A binder for this site on an ABC transporter ATP-binding protein from the PVC group faces a problem of mixed chemistry. Leucines and phenylalanines lie close to several arginines, so a partner that covers the nonpolar surface must also accommodate charged groups that need water or a polar contact.

The target sequence is: MSPGETVLRLHEVEKCYDEPQGVLHVLKKIELTVRRGEVVMITGPSGSGKTTMLQIAGCMIRPTAGCVEVAGRDMGQASESERLEARRQHLGFVFQSFHLLAALPVAENVALGLRLKRQPIDRGRVLEILGTLGIGSKAGKLPMHLSGGERQRVAIARALVGAPDLILADEPTSALDSNSAATVGRLLQQAAHEFQTAVVVTTHDPRLGSIADRRVSLESGVLHE

The starting binder, a 63-residue miniprotein that meets the target with two helices, is: SDPYAAISYFYELIKSVLIEYKEKLKSLKPGSPEWKKWKAKFDDVEEVYKKVKKEYEEKKAQQ

Folding the sequences together gives this model.
């Protein structure tokens, strides 16, 4: 895909949930376009809909209304099989709580990113990415032996190793100290600027402000740029 | 973030790979060179799948 090409488009996206106390309108006519090579930071208070918006962008849940396009494909008419294939081919996820498989060594957690994309298990590539992230010496260790910052770097490596078009990061630094947060921020910016990946980050962490190419706020389900 | 949503993401993806590799194996003559190649891929994914499934079921039960 070409530099500057649209990787994610949300058009008039709405999300509602039926709750015992009535209908909850989480997202209200969201408009967002994200291009290859840019970092888009989505800020907003707890409960503003940030995680819901990432899950919709990631084809993990369907919007109630509106259109979602990923890598030029309209997901509104896509089957569940086609949505799963879009997640496999185009997406990488970084979760706030890391979600490393506790029973797998670091290198095997990263290799999962290749397995999920049906790519060959290239140990050289896995070790190269771990080295780039400054955790190569930890390749044989289990996640329990890592700090939170080290665990998040492994999660980023897992998301990147398959060369996704779009990385969706949900509060990637909120549980990290300042040095680890800065490192994670630089790695996400590098994914965008040097590898031409589209990157969307949800956060309220001021330590990430400098990595964003665009900042967008989400308040009570309304997106403001 | 939601631990169930995160493990569900990995579970759905790895399960689909396992199913695809299983179907590929069915199309090949058991014991052939190509079958042995795909059997190795399937066994590798199955080992990881079992670990992901165990965590998925644990998180699901907590819902």
């Amino acid at each position: 895909m070409s530099p500057g090409e649209t990787v994610l488009r949300l058009h008039e996206v709405e999300k509602c949930y039926d709750e015992p106390q009535g209908v909850l309108h989480v997202l209200k006519k969201i408009e967002l376009t994200v291009r290859r090579g840019e970092v888009v930071m989505i800020t907003g208070p707890s409960g503003s809909g940030k995680t819901t918006m990432l899950q919709i962008a990631g084809c993990m849940i369907r919007p109630t209304a509106g259109c979602v396009e990923v890598a030029g494909r309209d997901m509104g008419q896509a089957s569940e099989s086609e949505r799963l294939e879009a997640r496999r081919q185009h997406l990488g996820f970084v979760f706030q709580s890391f979600h490393l498989l506790a029973a797998l060594p670091v290198a095997e957690n990263v290799a999962l990113g290749l397995r999920l994309k049906r790519q060959p298990i290239d140990r050289g590539r896995v070790l190269e990415i771990l080295g780039t992230l400054g955790i190569g010496s930890k390749a044989g260790k289990l996640p329990m032996h890592l700090s939170g910052g080290e665990r998040q770097r492994v999660a980023i490596a897992r998301a990147l190793v398959g060369a996704p078009d779009l990385i969706l990061a949900d509060e990637p630094t909120s549980a990290l100290d300042s040095n680890s947060a800065a490192t994670v921020g630089r790695l996400l910016q590098q994914a965008a600027h040097e590898f031409q990946t589209a990157v969307v980050v949800t956060t309220h962490d001021p330590r990430l402000g400098s990595i964003a190419d665009r900042r967008v706020s989400l308040e009570s389900g309304v997106l403001h740029e | 973030s939601d631990p169930y949503a995160a493990i569900s993401y990995f579970y759905e993806l790895i399960k689909s790979v396992l199913i695809e590799y299983k179907e590929k194996l069915k199309s090949l003559k058991p014991g052939s060179p190509e079958w042995k190649k795909w059997k190795a891929k399937f066994d590798d994914v199955e080992e990881v799948y079992k670990k992901v499934k165990k965590e998925y079921e644990e998180k699901k039960a907590q819902q």

Every structure and change in binding described here is a computed prediction rather than an experimental observation. Replacements are always in the binder, and each mutant is compared with the reference, the best design so far.

The first mutant is V17F+Y21E. On the binder's first helix, V17 rests against target L116 and R118, while Y21 grazes the same arginine. The pair is predicted to be very harmful. No reliable bound arrangement emerges, so there are no new contacts to interpret, although a phenyl ring may be too bulky for the valine's place.

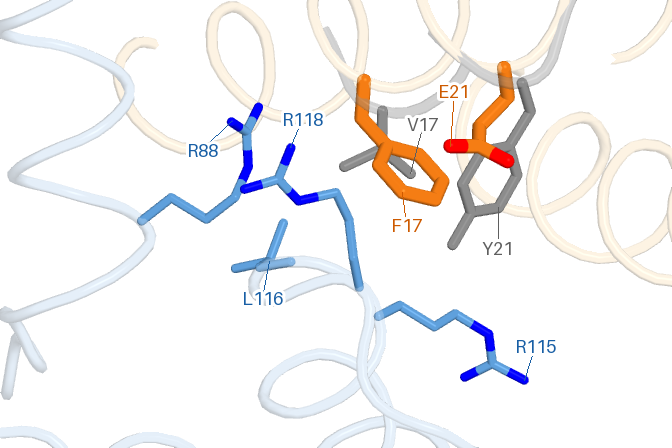
V17F+Y21E laid onto the reference pose near target R88, R115, L116 and R118, with old side chains gray, new ones orange and target residues blue. Here and below, any dashes link polar atoms that lie close in one sampled model; the text follows the consensus of the predictions, so the two can differ.

A6M+L13E+Y21G also alters the first helix, where A6 touches target F95 and H99, L13 lies against target L84, R88 and L116, and Y21 skims target R118. This mutant is far inferior by the score. It cannot be placed on the target with confidence. Crowding by methionine, burial of glutamate and loosening of the helix by glycine are all possible causes.

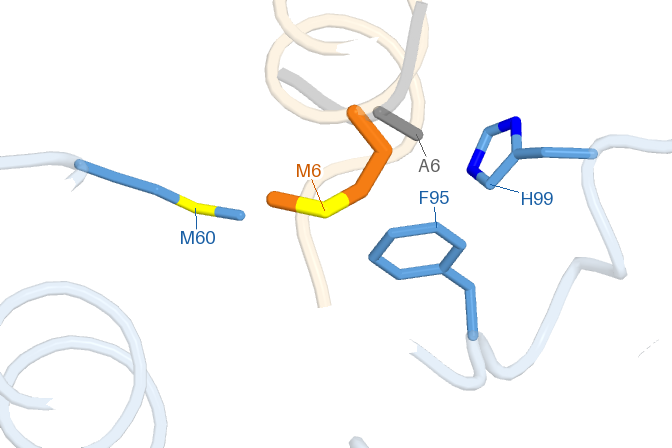
A6M beside target M60, F95 and H99.

I14F+K51R involves both helices. I14, on the first, contacts target L116, and K51, on the second, lies along target A103 and L104. The modelled interface deteriorates. F14 reaches target L112, but binder F10 trades that leucine for target H99, and R51 only brushes the lysine's partners. The new ring may be displacing its neighbor.

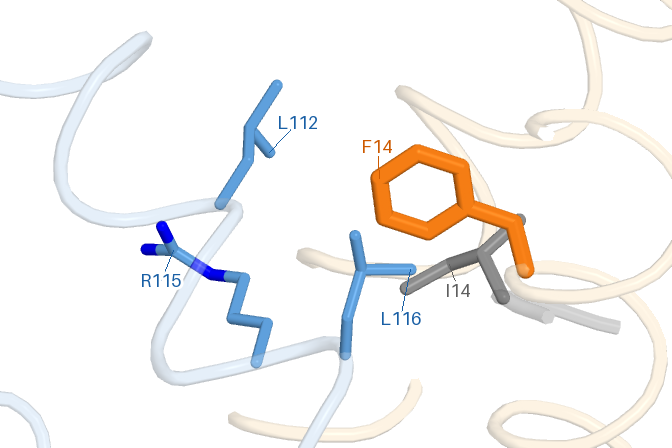
I14F with target L112, R115 and L116.

In D2L+V17D+V48I, the original D2 grazes target H99, V17 covers target L116 and R118, and V48, on the second helix, meets target R115. The result is a much poorer predicted binder. L2 remains peripheral, I48 adds target L104, and D17 forms salt bridges with target R88 and R118 while giving up L116. The ion pairs may not repay the cost of dehydrating a carboxylate and losing nonpolar contact.

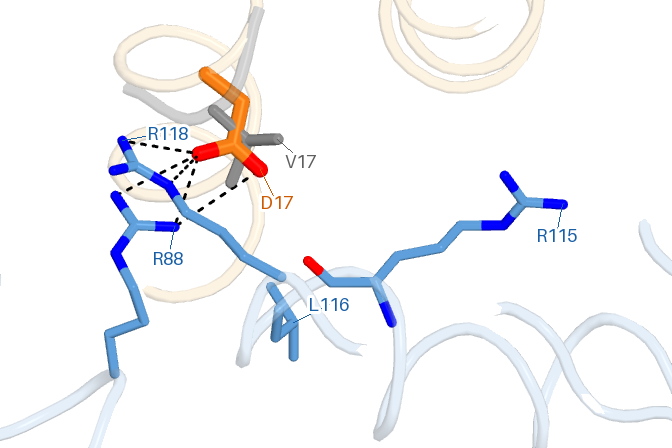
V17D among target R88, R115, L116 and R118.

P3E+L13G replaces a proline that leans on target H99 and the leucine that spans target L84, R88 and L116. The modelled interface improves, and this mutant becomes the reference. Neither new residue makes much contact, and binder S16 and K51 lose their links to target R88 and A103, respectively. However, binder Y9 gains target L116, and binder I14 gains target L112 and R115. Removing the leucine plausibly lets the helix settle closer, though its effect cannot be separated from that of P3E.

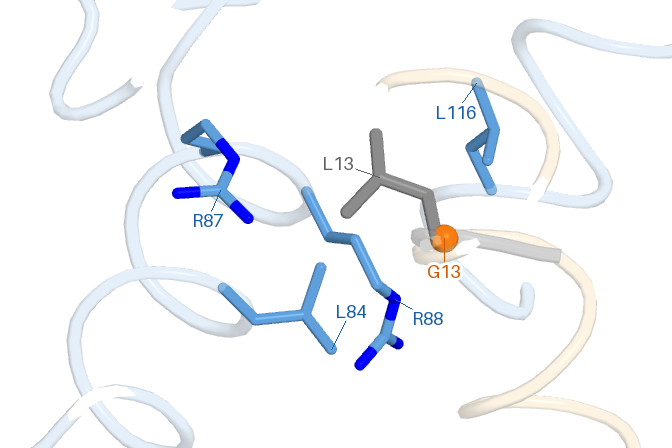
L13G facing target L84, R87, R88 and L116.

On this background, A6S+E20D+K51R changes the alanine against target F95 and H99, the first-helix glutamate paired with target R118, and the lysine on target L104. The combination is inferior by the score. S6 and D20 keep the old partners, while R51 and binder D2 gain hydrogen bonds to the target backbone at A103 and S97. These contacts do not explain the decline.

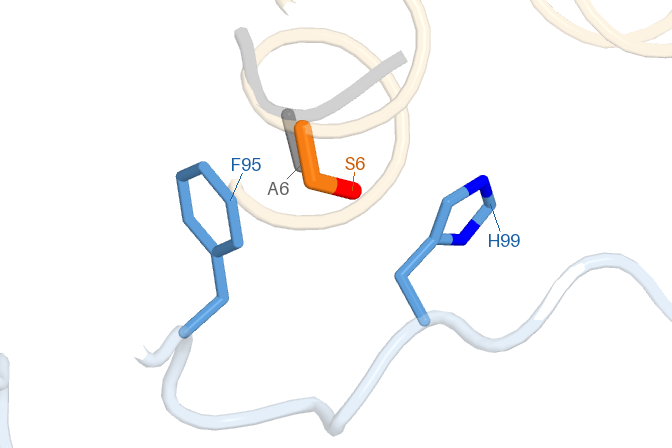
A6S next to target F95 and H99.

V17S+K51Y+E55F acts where V17 now touches target R88, L116 and R118, K51 touches target L104, and E55, on the second helix, skirts target L100 to A102. It is predicted to be harmful. Y51 hydrogen-bonds to the backbone of target A102 and A103, but F55 finds no lasting partner. S17 bonds to the backbone of target R115 and loses target R88 and L116, suggesting that the new hydrogen bonds do not make up for the valine's packing.

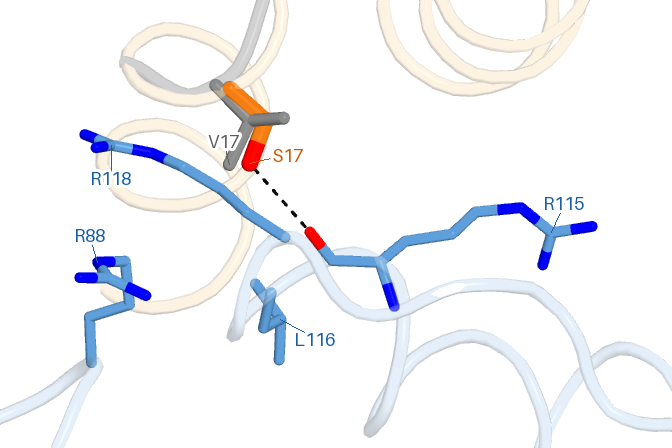
V17S with target R88, R115, L116 and R118.

D2S+V17F removes an aspartate near the like charge of target D170 and enlarges the valine seated on target R88, L116 and R118. The modelled interface deteriorates sharply. Serine ends the repulsion, but F17 exchanges the valine's partners for target R115, which binder I14 loses. Binder Y21 also leaves target R118. The ring probably fits poorly and disturbs the adjacent turns of helix.

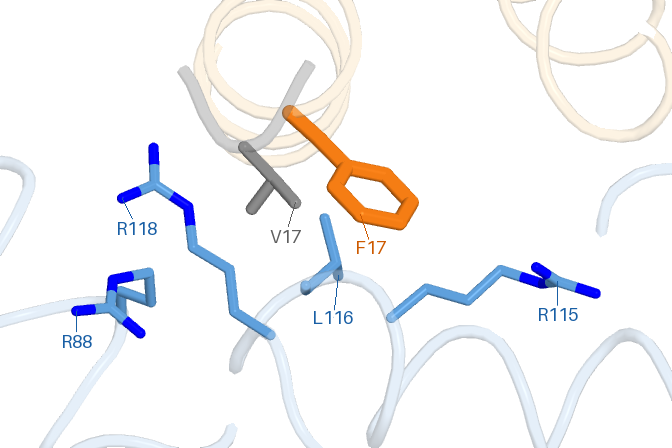
V17F near target R88, R115, L116 and R118.

In A6E+I7M+E55L, the alanine sits against target F95 and H99, whereas I7 and E55 make only glancing contact around target L101. A far poorer predicted binder results. M7 meets target H99 and L55 stays marginal. E6 hydrogen-bonds to that histidine but approaches target D170, and binder I14 loses target L112 and L116. Added bulk and charge repulsion may shift the helix.

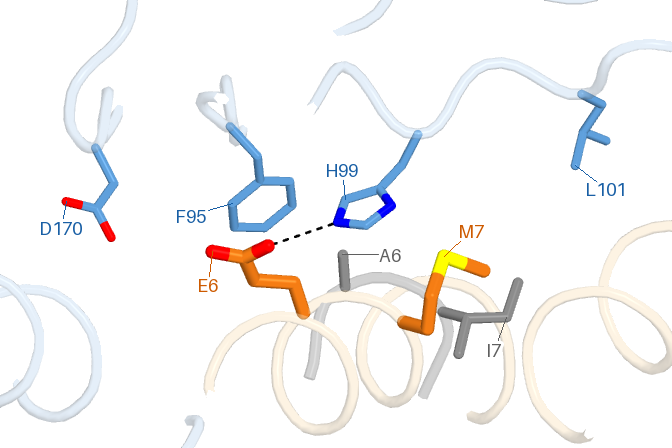
A6E+I7M with target F95, H99, L101 and D170.

K15R+S27T exchanges two first-helix residues that have no persistent contact with the target. The replacements are predicted to be harmless, but bring no advantage and are not kept. Although binder E12 gains a salt bridge to target R87, both new side chains remain outside the interface, which probably explains the tolerance.

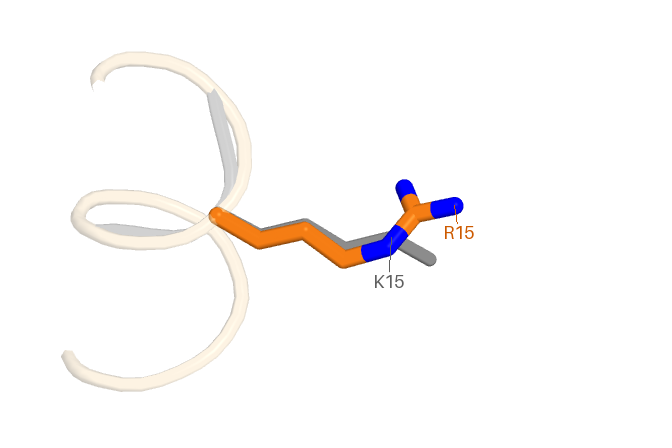
K15R, with no target residue near enough to draw.

E3Q+A6W+E12R replaces glutamates that lightly touch target H99 and L84, respectively, along with the alanine on target F95 and H99. By the score, it is greatly inferior. Q3 and R12 hardly engage. W6 extends to target M60 and F93, yet binder V17 loses target R88 and L116, and binder Y21 loses target R118. A large ring at one end of the helix may lever the other end away.

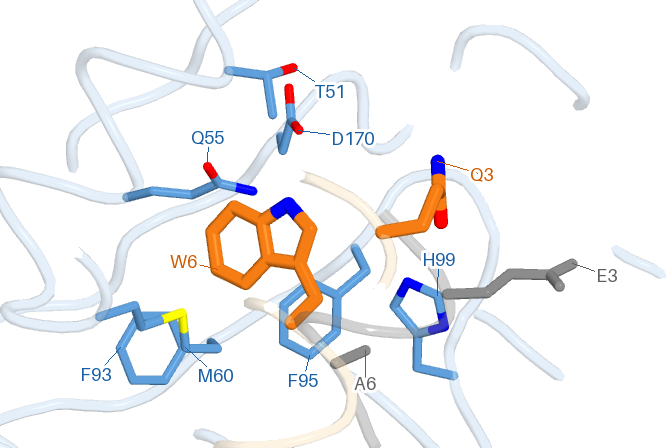
A6W+E3Q with target residues including M60, F93, F95 and H99.

In I7L+Y9R, the isoleucine only brushes target L101, but the tyrosine nestles among target M60, R87, F93, F95 and L116. The change is predicted to be severely harmful. No dependable complex is obtained. A likely cause is the exchange of a well-packed ring for a positive charge beside target R87.

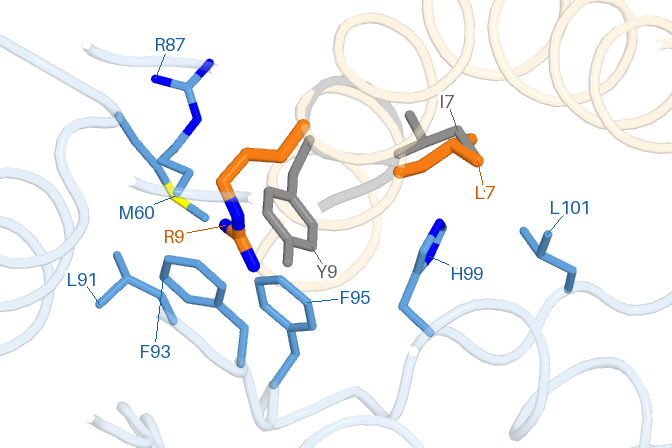
Y9R+I7L laid onto the reference pose near target M60, R87, F93, F95 and L101.

A6V+E20K+K51E enlarges the alanine facing target F95 and H99 and reverses the charges that meet target R118 and L104. This is a much poorer predicted binder. Its position on the target is uncertain, but valine may crowd the alanine's site, and K20 would be expected to repel the arginine.

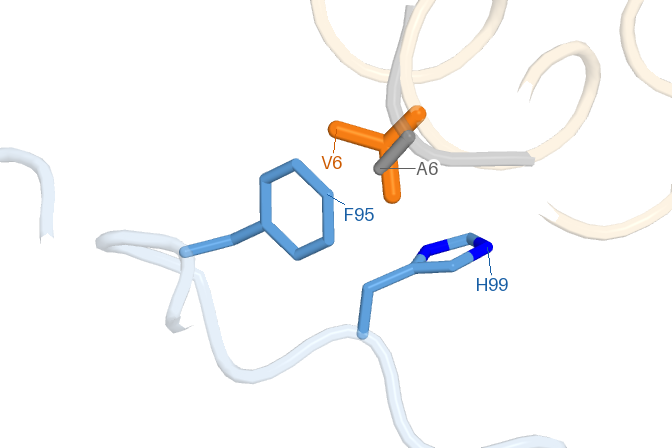
A6V laid onto the reference pose beside target F95 and H99.

I7V+E20D+E55L changes two residues loosely associated with target L101 and shortens the acid paired with target R118. The score is essentially unchanged, and the reference stands. V7 and L55 make little or no contact, while D20 preserves the salt bridge. Charge appears to matter more than length at this position.

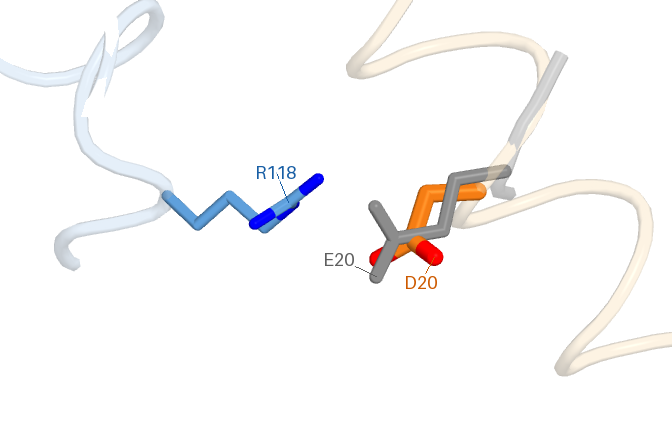
E20D opposite target R118.

K37E+W38Y+K59I replaces three second-helix residues, none in sustained contact with the target. The mutant is superior by the score and becomes the reference. E37 and Y38 stay clear of the target, and I59 just reaches target H99. So faint a contact does not account for the gain, and no single replacement can be credited.

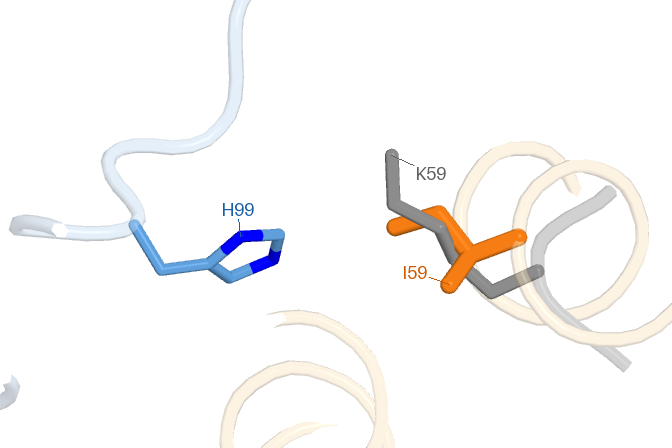
K59I near target H99.

The best design overall carries P3E+L13G+K37E+W38Y+K59I. It is a far better predicted binder than the starting design, with a confidently modelled interface.

Its sequence is: SDEYAAISYFYEGIKSVLIEYKEKLKSLKPGSPEWKEYKAKFDDVEEVYKKVKKEYEEIKAQQ

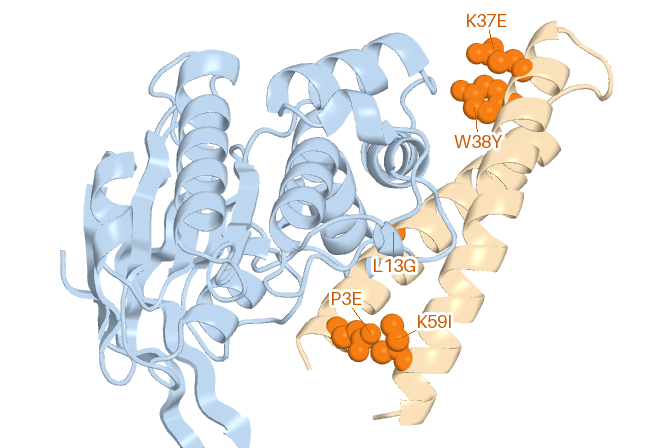
The final complex, with the target pale blue, the binder pale orange and side chains that differ from the start as orange spheres.

The predictions favor a closely fitted nonpolar face on the binder's first helix. Aromatic Y9 and F10 cover the region around target F95 and L116, and aliphatic I14 and V17 continue the surface toward target R118. Small residues suit positions 6 and 13, with alanine at the former and glycine, tested only alongside E3, at the latter.

Acids are favored beside the arginines: binder E20 pairs with target R88 and R118, and binder D44 with target R115. The second helix adds packing from V48, K51, V52 and E55 against target R115, L104 and L101.

The changes to avoid, judging from combined replacements, are a larger residue at binder position 6, an aromatic or polar one at 17, and a positive charge at 9 or 20. In these models, extra hydrogen bonds and salt bridges do not compensate for disturbing the nonpolar fit of the first helix.